Designing a Minibinder for an Endonuclease/Exonuclease/Phosphatase Family Protein

The target is an endonuclease/exonuclease/phosphatase family protein from Bacillales, possibly one domain of a longer chain. Its site consists mostly of strands, notably one near the N-terminus and another near the C-terminus. All structures and effects here come from computational prediction, and real binding may differ.

Target sequence: MEPNIGDTKRREYGTAIISKYPIIKATNTFLTSVGEQRGLLHATVNVKGYHVQVYNTHLGLDEASRTTQIEEIITESNKFEGPSVLMGDFNTTPETAEIQKLLTGSKFIDSFSGIEAPYTFPVPNPIKQIDYIFTSDFINIANQRVLFTEASDHLPIITTIELSKVKTVSYQGTVFYLFWMI

Starting binder, 64 residues: MEAQLLDDNGRVYYYENLDELEKALSDKGSDSVKVALKILREIFGEDEEVIFAIYGFEFEEEEE

Predicted starting complex, target first:
């Protein structure tokens, strides 16, 4: 019997990672959730011999859920020591306790820290930063952009990164565009 | 130039290029997905760099 993937109109996925470099490892880990099940999507991407860990998530709507989910993300991402990027809709702003827990308790930094008012929500007059691209050691941040569009109630964000400034045997000037949109 | 998509079921899909990926998603996606792919191509161009992008989909759940 064919699986019932919405006998009518159901899309297969809520989050995705797209790469023009090989995805050599792929997992989705369920996060502790209330209501809608949340996950941590993880790809290991081979960027010219560098294994970059790429994470995408969409956190829960209440503070308690987000706090637990962030603890789980820290645990999962600590399994790898090389360059890592963590992207997604965290549903809260930088000054909140749960984002501060991530920033003080993990290897991640906010690639938009230092950018004035990098608001993503709500479109068309954003007043909150709730979408993020976090980066780890081994990653230099070369540029950041918040792009205006009315295609979504969140604005897309882009962080341009370089891997070659971190413990490379040879310099290669690898530039990545990390793009998040809901 | 090859493009790959990892969905949140842990599946990886392979496309010959970004155009084929766009076609596959446009038949299934919302208007925001189509705009996201257009932006992706405008920023990243056709073939010059390793580019990967992440976007979330809102999808309609089947009614109970």
């Amino acid at each position: 019997m064919e699986p019932n993937i919405g006998d009518t109109k159901r899309r297969e996925y809520g989050t995705a990672i797209i790469s023009k470099y090989p995805i050599i490892k792929a997992t989705n880990t369920f996060l502790t959730s209330v209501g809608e099940q949340r996950g941590l999507l993880h790809a290991t991407v081979n960027v010219k011999g560098y294994h970059v860990q790429v994470y995408n998530t969409h956190l829960g709507l209440d503070e308690a859920s987000r706090t637990t989910q962030i603890e789980e993300i820290i645990t999962e991402s600590n399994k790898f020591e090389g360059p890592s990027v963590l992207m997604g809709d965290f549903n809260t702003t930088p000054e909140t306790a749960e984002i501060q827990k991530l920033l003080t308790g993990s290897k991640f930094i906010d690639s938009f820290s230092g950018i004035e008012a990098p608001y993503t929500f709500p479109v068309p007059n954003p007043i909150k930063q709730i979408d993020y691209i976090f980066t780890s050691d081994f990653i230099n941040i070369a540029n950041q952009r918040v792009l205006f569009t009315e295609a979504s109630d969140h604005l897309p964000i882009i962080t341009t990164i370089e891997l070659s400034k971190v413990k490379t045997v040879s310099y290669q000037g690898t530039v990545f565009y990390l793009f998040w949109m809901i | 130039m090859e493009a790959q998509l990892l969905d949140d079921n842990g599946r990886v899909y392979y496309y010959e290029n970004l155009d084929e990926l766009e076609k596959a998603l446009s038949d299934k996606g919302s208007d925001s997905v189509k705009v996201a792919l257009k932006i992706l191509r405008e920023i990243f161009g056709e073939d010059e760099e390793v580019i990967f992008a992440i976007y979330g989909f809102e999808f309609e759940e089947e009614e109970e």

The binder has three strands and two helices. Its first strand pairs with target T15, I17 and S19, while its second helix lies against target L147, A151 and F179. Each design modifies the best design so far, and substitutions are carried forward only if they improve on it.

1. With G29E + F59R, the binder is predicted to grip the target about as well as before. Binder loop position 29 makes no lasting contact as either residue. In the third strand, F59 rests on target G14, whereas arginine sits near the likewise positive target R10. Binder I54 gains contact with target I18, perhaps offsetting the repulsion. The starting design stays.

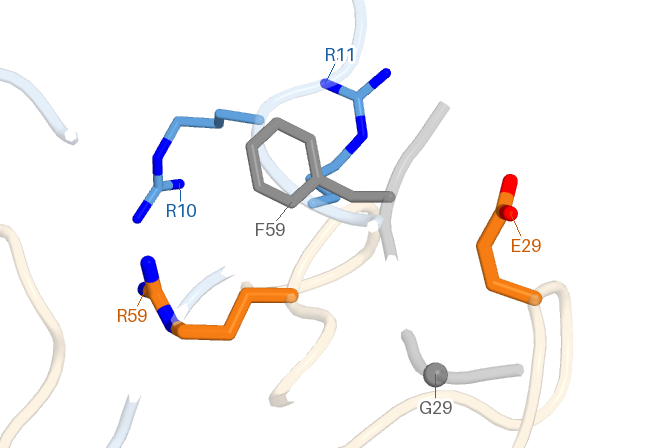
F59R + G29E near target R10 and R11, with the old binder overlaid on the new pose, old side chains gray, new ones orange and target residues blue. Each close-up shows one of several predicted models, with close polar atoms joined by dashes; only those that persist from model to model count as bonds in the text.

2. Carrying L37F + F59W, the binder is expected to bind much as before. Helix position 37 goes from no contact to grazing target I18. W59 trades target G14 for R11 and Y13 and forms a backbone hydrogen bond with R11, but binder F57 loses its own with target G14. Gains and losses seem to cancel, and neither substitution is kept.

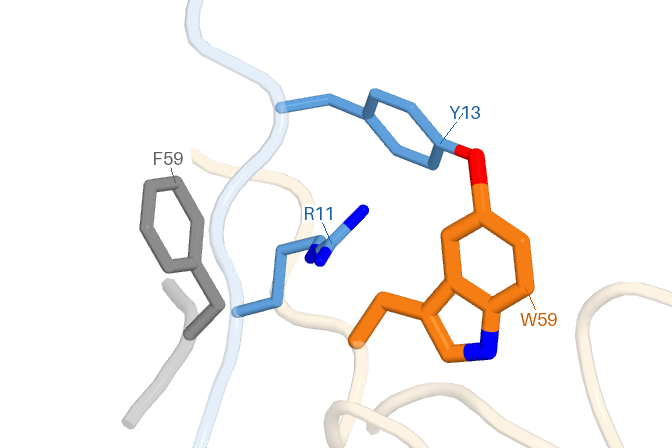
F59W with target R11 and Y13, the old binder overlaid on the new pose.

3. The binder is altered by L6Y + I51T, and its predicted grip loosens. In the first strand, L6 nestles among target I17, A26, L41 and A43. Tyrosine loses the packing against I17 and A43 and hydrogen-bonds to the backbone of target T27 and N28 as the binder shifts. Its polar ring may fit this hydrophobic patch poorly. Third-strand position 51 only brushes the target either way. Both substitutions are dropped.

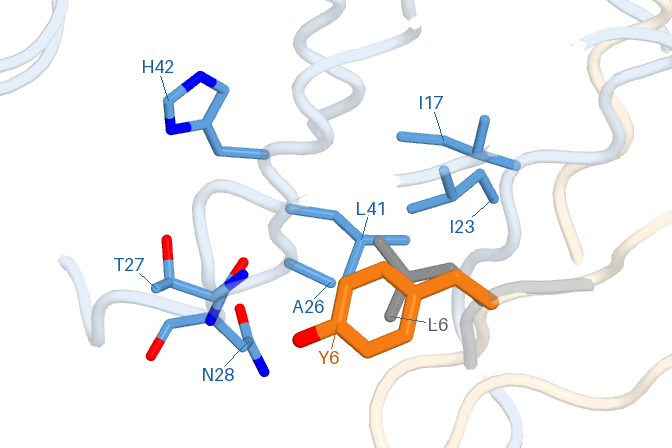
L6Y among target I17, A26, T27, N28 and L41.

4. With K28Q + F57M, the modelled grip is about the same. Helix position 28 stays clear of the target. F57 pairs with the target backbone at G14 and lies against A16, while methionine merely skims both. New backbone bonds from binder F59 and E61 to target R11 and K9 may compensate, as may a salt bridge from binder E58 to target R10. The starting design remains.

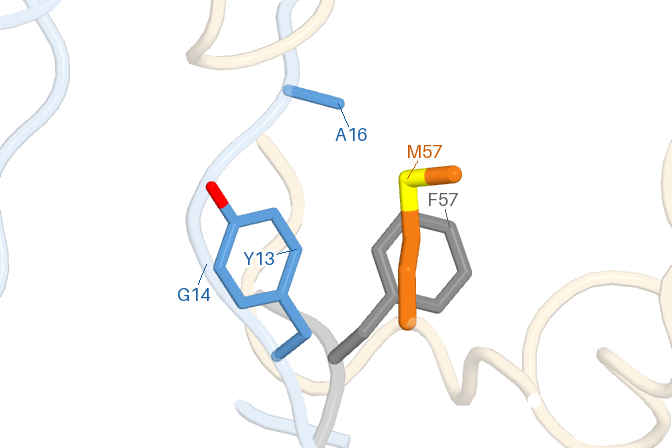
F57M beside target Y13, G14 and A16.

5. Given Q4V + F57V, the binder is predicted to bind more readily. In the first strand, V4 retains the backbone bond to target S19 and the packing on I23, but gives up glutamine's contact with P22 and hydrogen bond to I23. V57 contacts target G14 and A16 as phenylalanine does. These contacts do not explain the gain, although beta-branched valine favors strands and may steady the pairing. This becomes the best design so far.

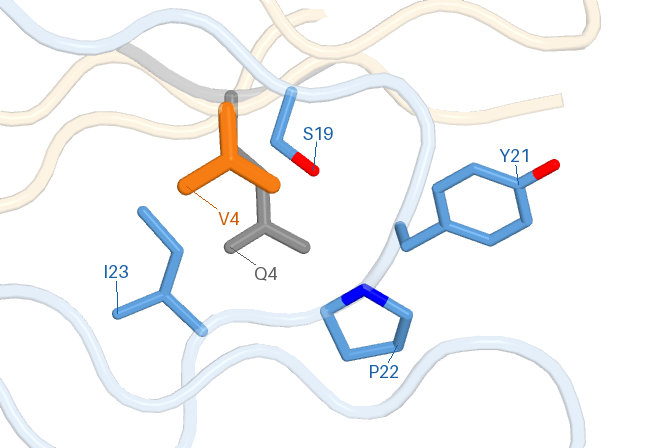
Q4V beside target S19, Y21, P22 and I23.

6. The substitutions E2R + E49M loosen the computed grip. Binder loop residue E49 forms a salt bridge with target K48 and a hydrogen bond with Y21, neither of which methionine preserves. R2, previously bonded only to target K20, spreads over K20 to P22 and takes over the pairing with S19. The first strand thus slips out of register: binder V4, L5 and L6 lose their respective contacts with target S19, I18 and I17. Design 5 stands.

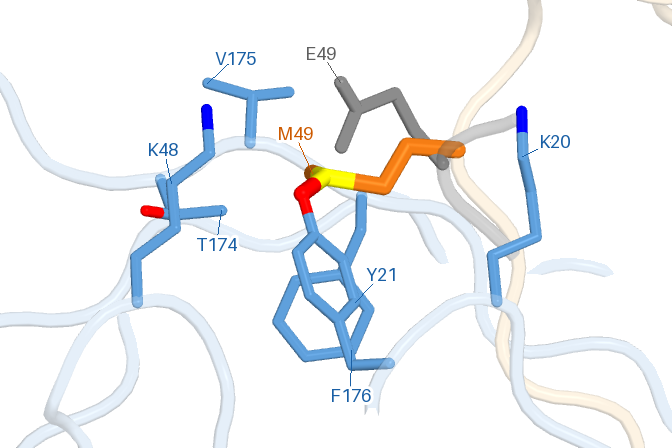
E49M near target K20, Y21, K48 and F176.

7. With D47W + I51F, the binder is expected to grip less well. Binder loop position 47 goes from no contact to grazing target K20. In design 5, I51 packs against target S19, Y21, V45, V54 and F176 and pairs with the C-terminal strand. Phenylalanine retains only Y21, suggesting that the ring is too bulky here. The binder shifts, its first strand slips again, and the pair is discarded.

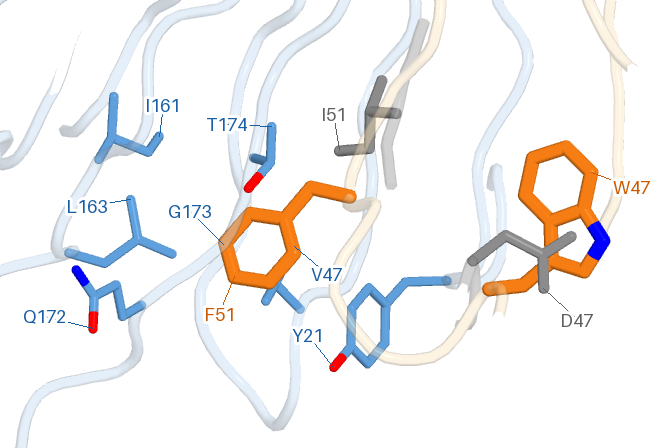
I51F + D47W near target Y21, V47 and T174.

8. Bearing E48S + I54V, the binder binds less readily in the prediction. Its loop residue 48 exchanges a salt bridge with target K20 for a backbone hydrogen bond. In the third strand, V54 still holds target A16 and N56 but, one carbon shorter, no longer reaches I18. Either loss could matter, as could binder E58 approaching the negative target E12. Design 5 is retained.

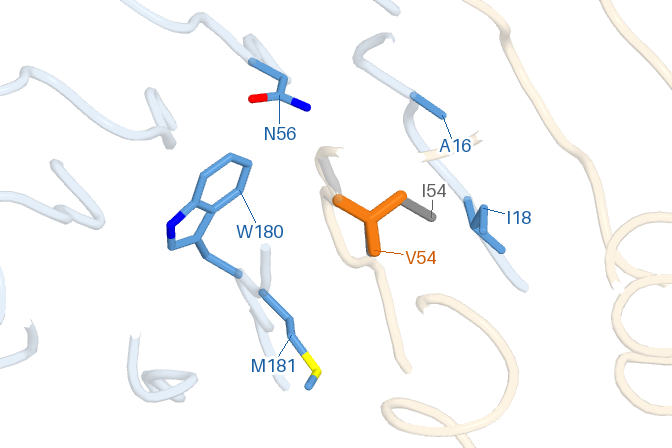
I54V with target A16, I18 and N56.

9. The binder is changed by I39F + F59Y, and its modelled grip weakens. Position 39, on the second helix, moves from target F179 to T149. Y59 replaces packing on target G14 and T15 with a hydrogen bond to the T15 backbone. Lost hydrophobic contact may be responsible, though the third strand gains some elsewhere. Neither substitution is carried forward.

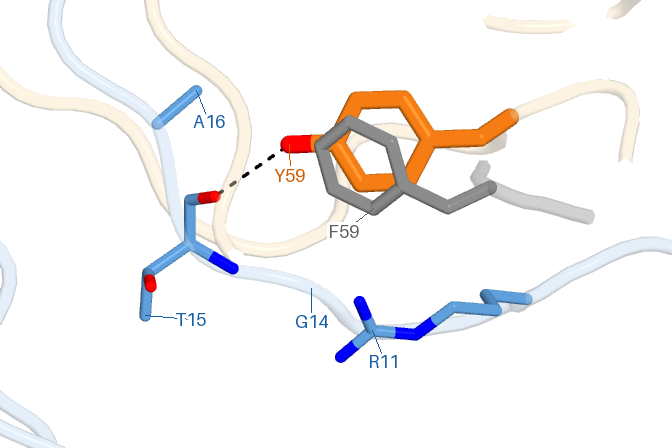
F59Y beside target R11, G14, T15 and A16.

10. With D8P + F52I, the binder is predicted to grip better. In the loop after the first strand, proline gives up aspartate's hydrogen bonds to target T15 and packs against it instead, keeping the contacts with G14 and N28. Its ring may stiffen the loop. Third-strand I52 still pairs with and packs on target I18, but loses F179. Farther along, binder E58 and E60 gain salt bridges to target R11, and F59 pairs with target E12. Neither substitution can be credited alone, and both join the best design so far.

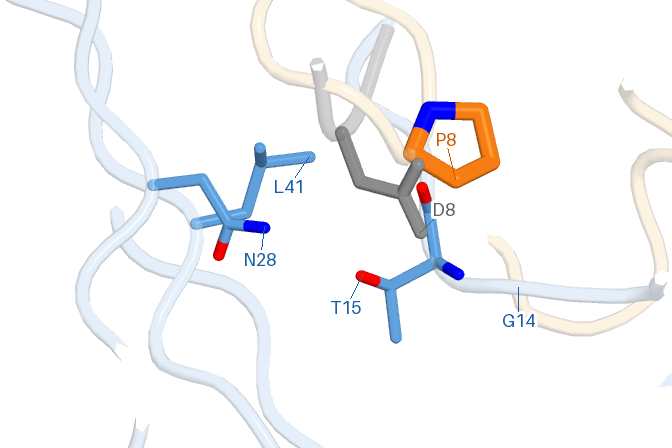
D8P with target G14, T15, N28 and L41.

11. Carrying M1Y + I43Y, the binder is expected to bind less readily. Helix position 43 rests on target L147 before and after. Binder M1 only brushes target K20, whereas tyrosine covers I18, S19 and K20. Binder E2 then pairs with target S19, and residues 4 to 6 lose their usual partners, so the added contact appears to cost the strand its register. Design 10 stays.

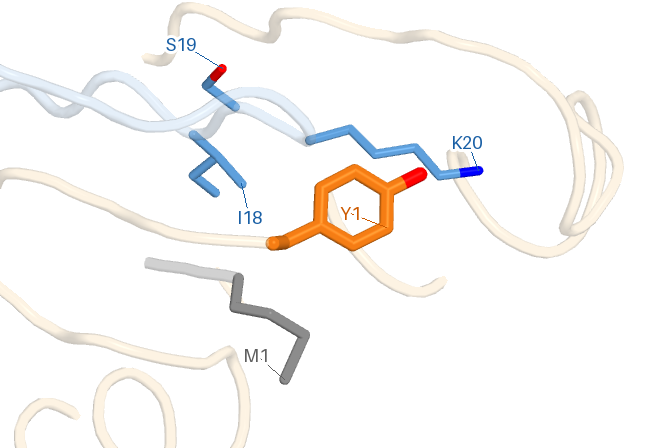
M1Y against target I18, S19 and K20, the old binder overlaid on the new pose.

12. The substitutions M1Y + E61D loosen the predicted grip. At the end of the third strand, D61 behaves like glutamate, pairing with target R10 and sitting near the like-charged E12. Y1 again covers target I18 to K20, and binder V4 slides from target S19 to I17. The repeated slip points to M1Y as the likelier cause. Both are dropped.

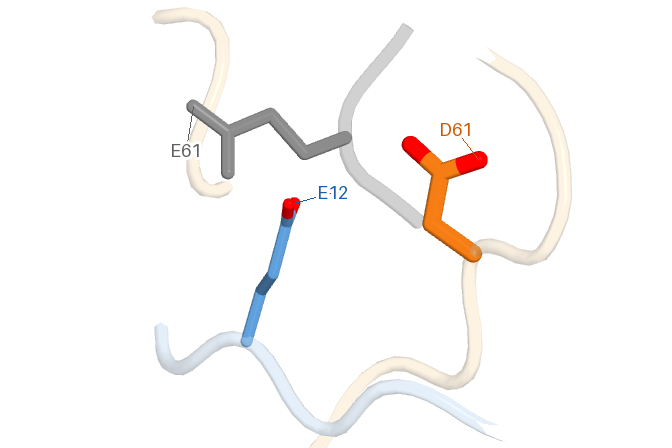
E61D near target E12, the old binder overlaid on the new pose.

13. With I39Y + V50D, the computed grip is worse. In design 10, binder I39 packs on target T149 and F176. Tyrosine hydrogen-bonds to T149 and reaches A151 but leaves F176. Third-strand D50 bonds to target Y21 and loses valine's backbone pairing with K20, plausibly because aspartate suits strands poorly. The binder shifts and its first strand slips, so design 10 remains.

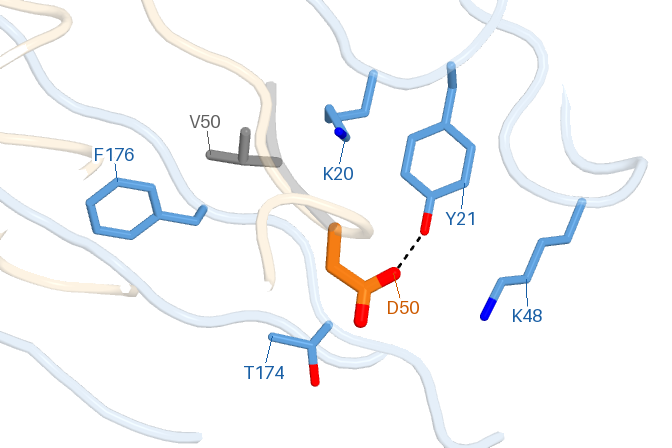
V50D among target K20, Y21, K48, T174 and F176.

14. Given M1I + E63D, the binder is predicted to bind far less readily. I1 settles onto target K20, which methionine only brushes, and position 63 in the binder's tail goes from no contact to grazing target R10. These small changes hardly explain so large a loss, but the binder also shifts and loses its first-strand register. The pair is discarded.

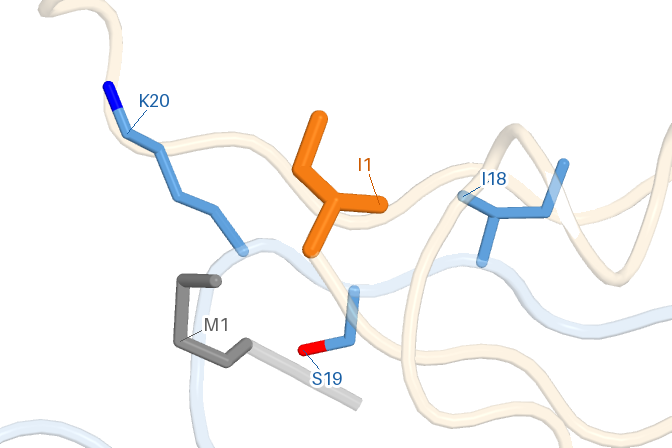
M1I beside target I18, S19 and K20, the old binder overlaid on the new pose.

15. The binder is altered by L21Q + V57Y, and its predicted grip loosens greatly. L21, on the first helix, packs on target I18, a contact that polar glutamine abandons. Y57 still pairs with target G14 but lies on G14 and T15 instead of A16. Uncovering these two hydrophobic residues may be costly, and the first strand slips once more. Neither substitution is kept.

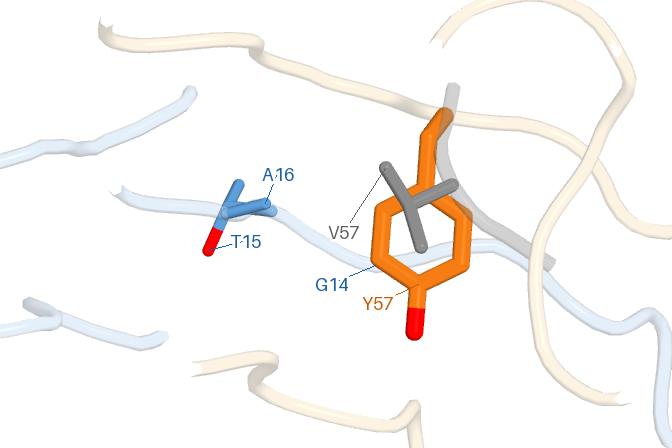
V57Y with target G14, T15 and A16.

The best overall is design 10, which carries Q4V + D8P + F52I + F57V. It is predicted to bind far better than the starting binder, with a confidently modelled interface.

Final binder: MEAVLLDPNGRVYYYENLDELEKALSDKGSDSVKVALKILREIFGEDEEVIIAIYGVEFEEEEE

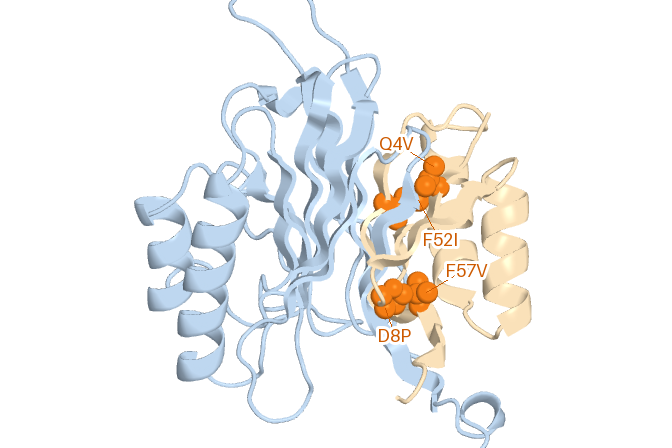
The final complex, with the target pale blue, the binder pale orange and side chains that differ from the start as orange spheres.

The predictions favor a binder that completes the target's sheet. Binder residues 4 and 6 pair with target S19 and I17, while the third strand runs between the target's R10 to K20 and T174 to W180 segments. Aliphatic side chains suit this core: valine at binder positions 4, 50 and 57, isoleucine at 51, 52 and 54, and leucine at 6 and 21, with proline in the loop at 8. On the second helix, binder I39 and I43 cover target T149, F176 and L147. At the edges, acidic binder residues 49, 58 and 60 meet target K48, R11 and K9.

Because the substitutions come in pairs, advice on single positions is an inference. The predictions disfavor aromatic rings at binder positions 6, 39 and 51, polar residues at 21 and 50, and loss of the acids at 48 and 49. They also disfavor tyrosine or isoleucine at position 1, where extra contact accompanies the most frequent feature of the weaker designs, a first strand out of register.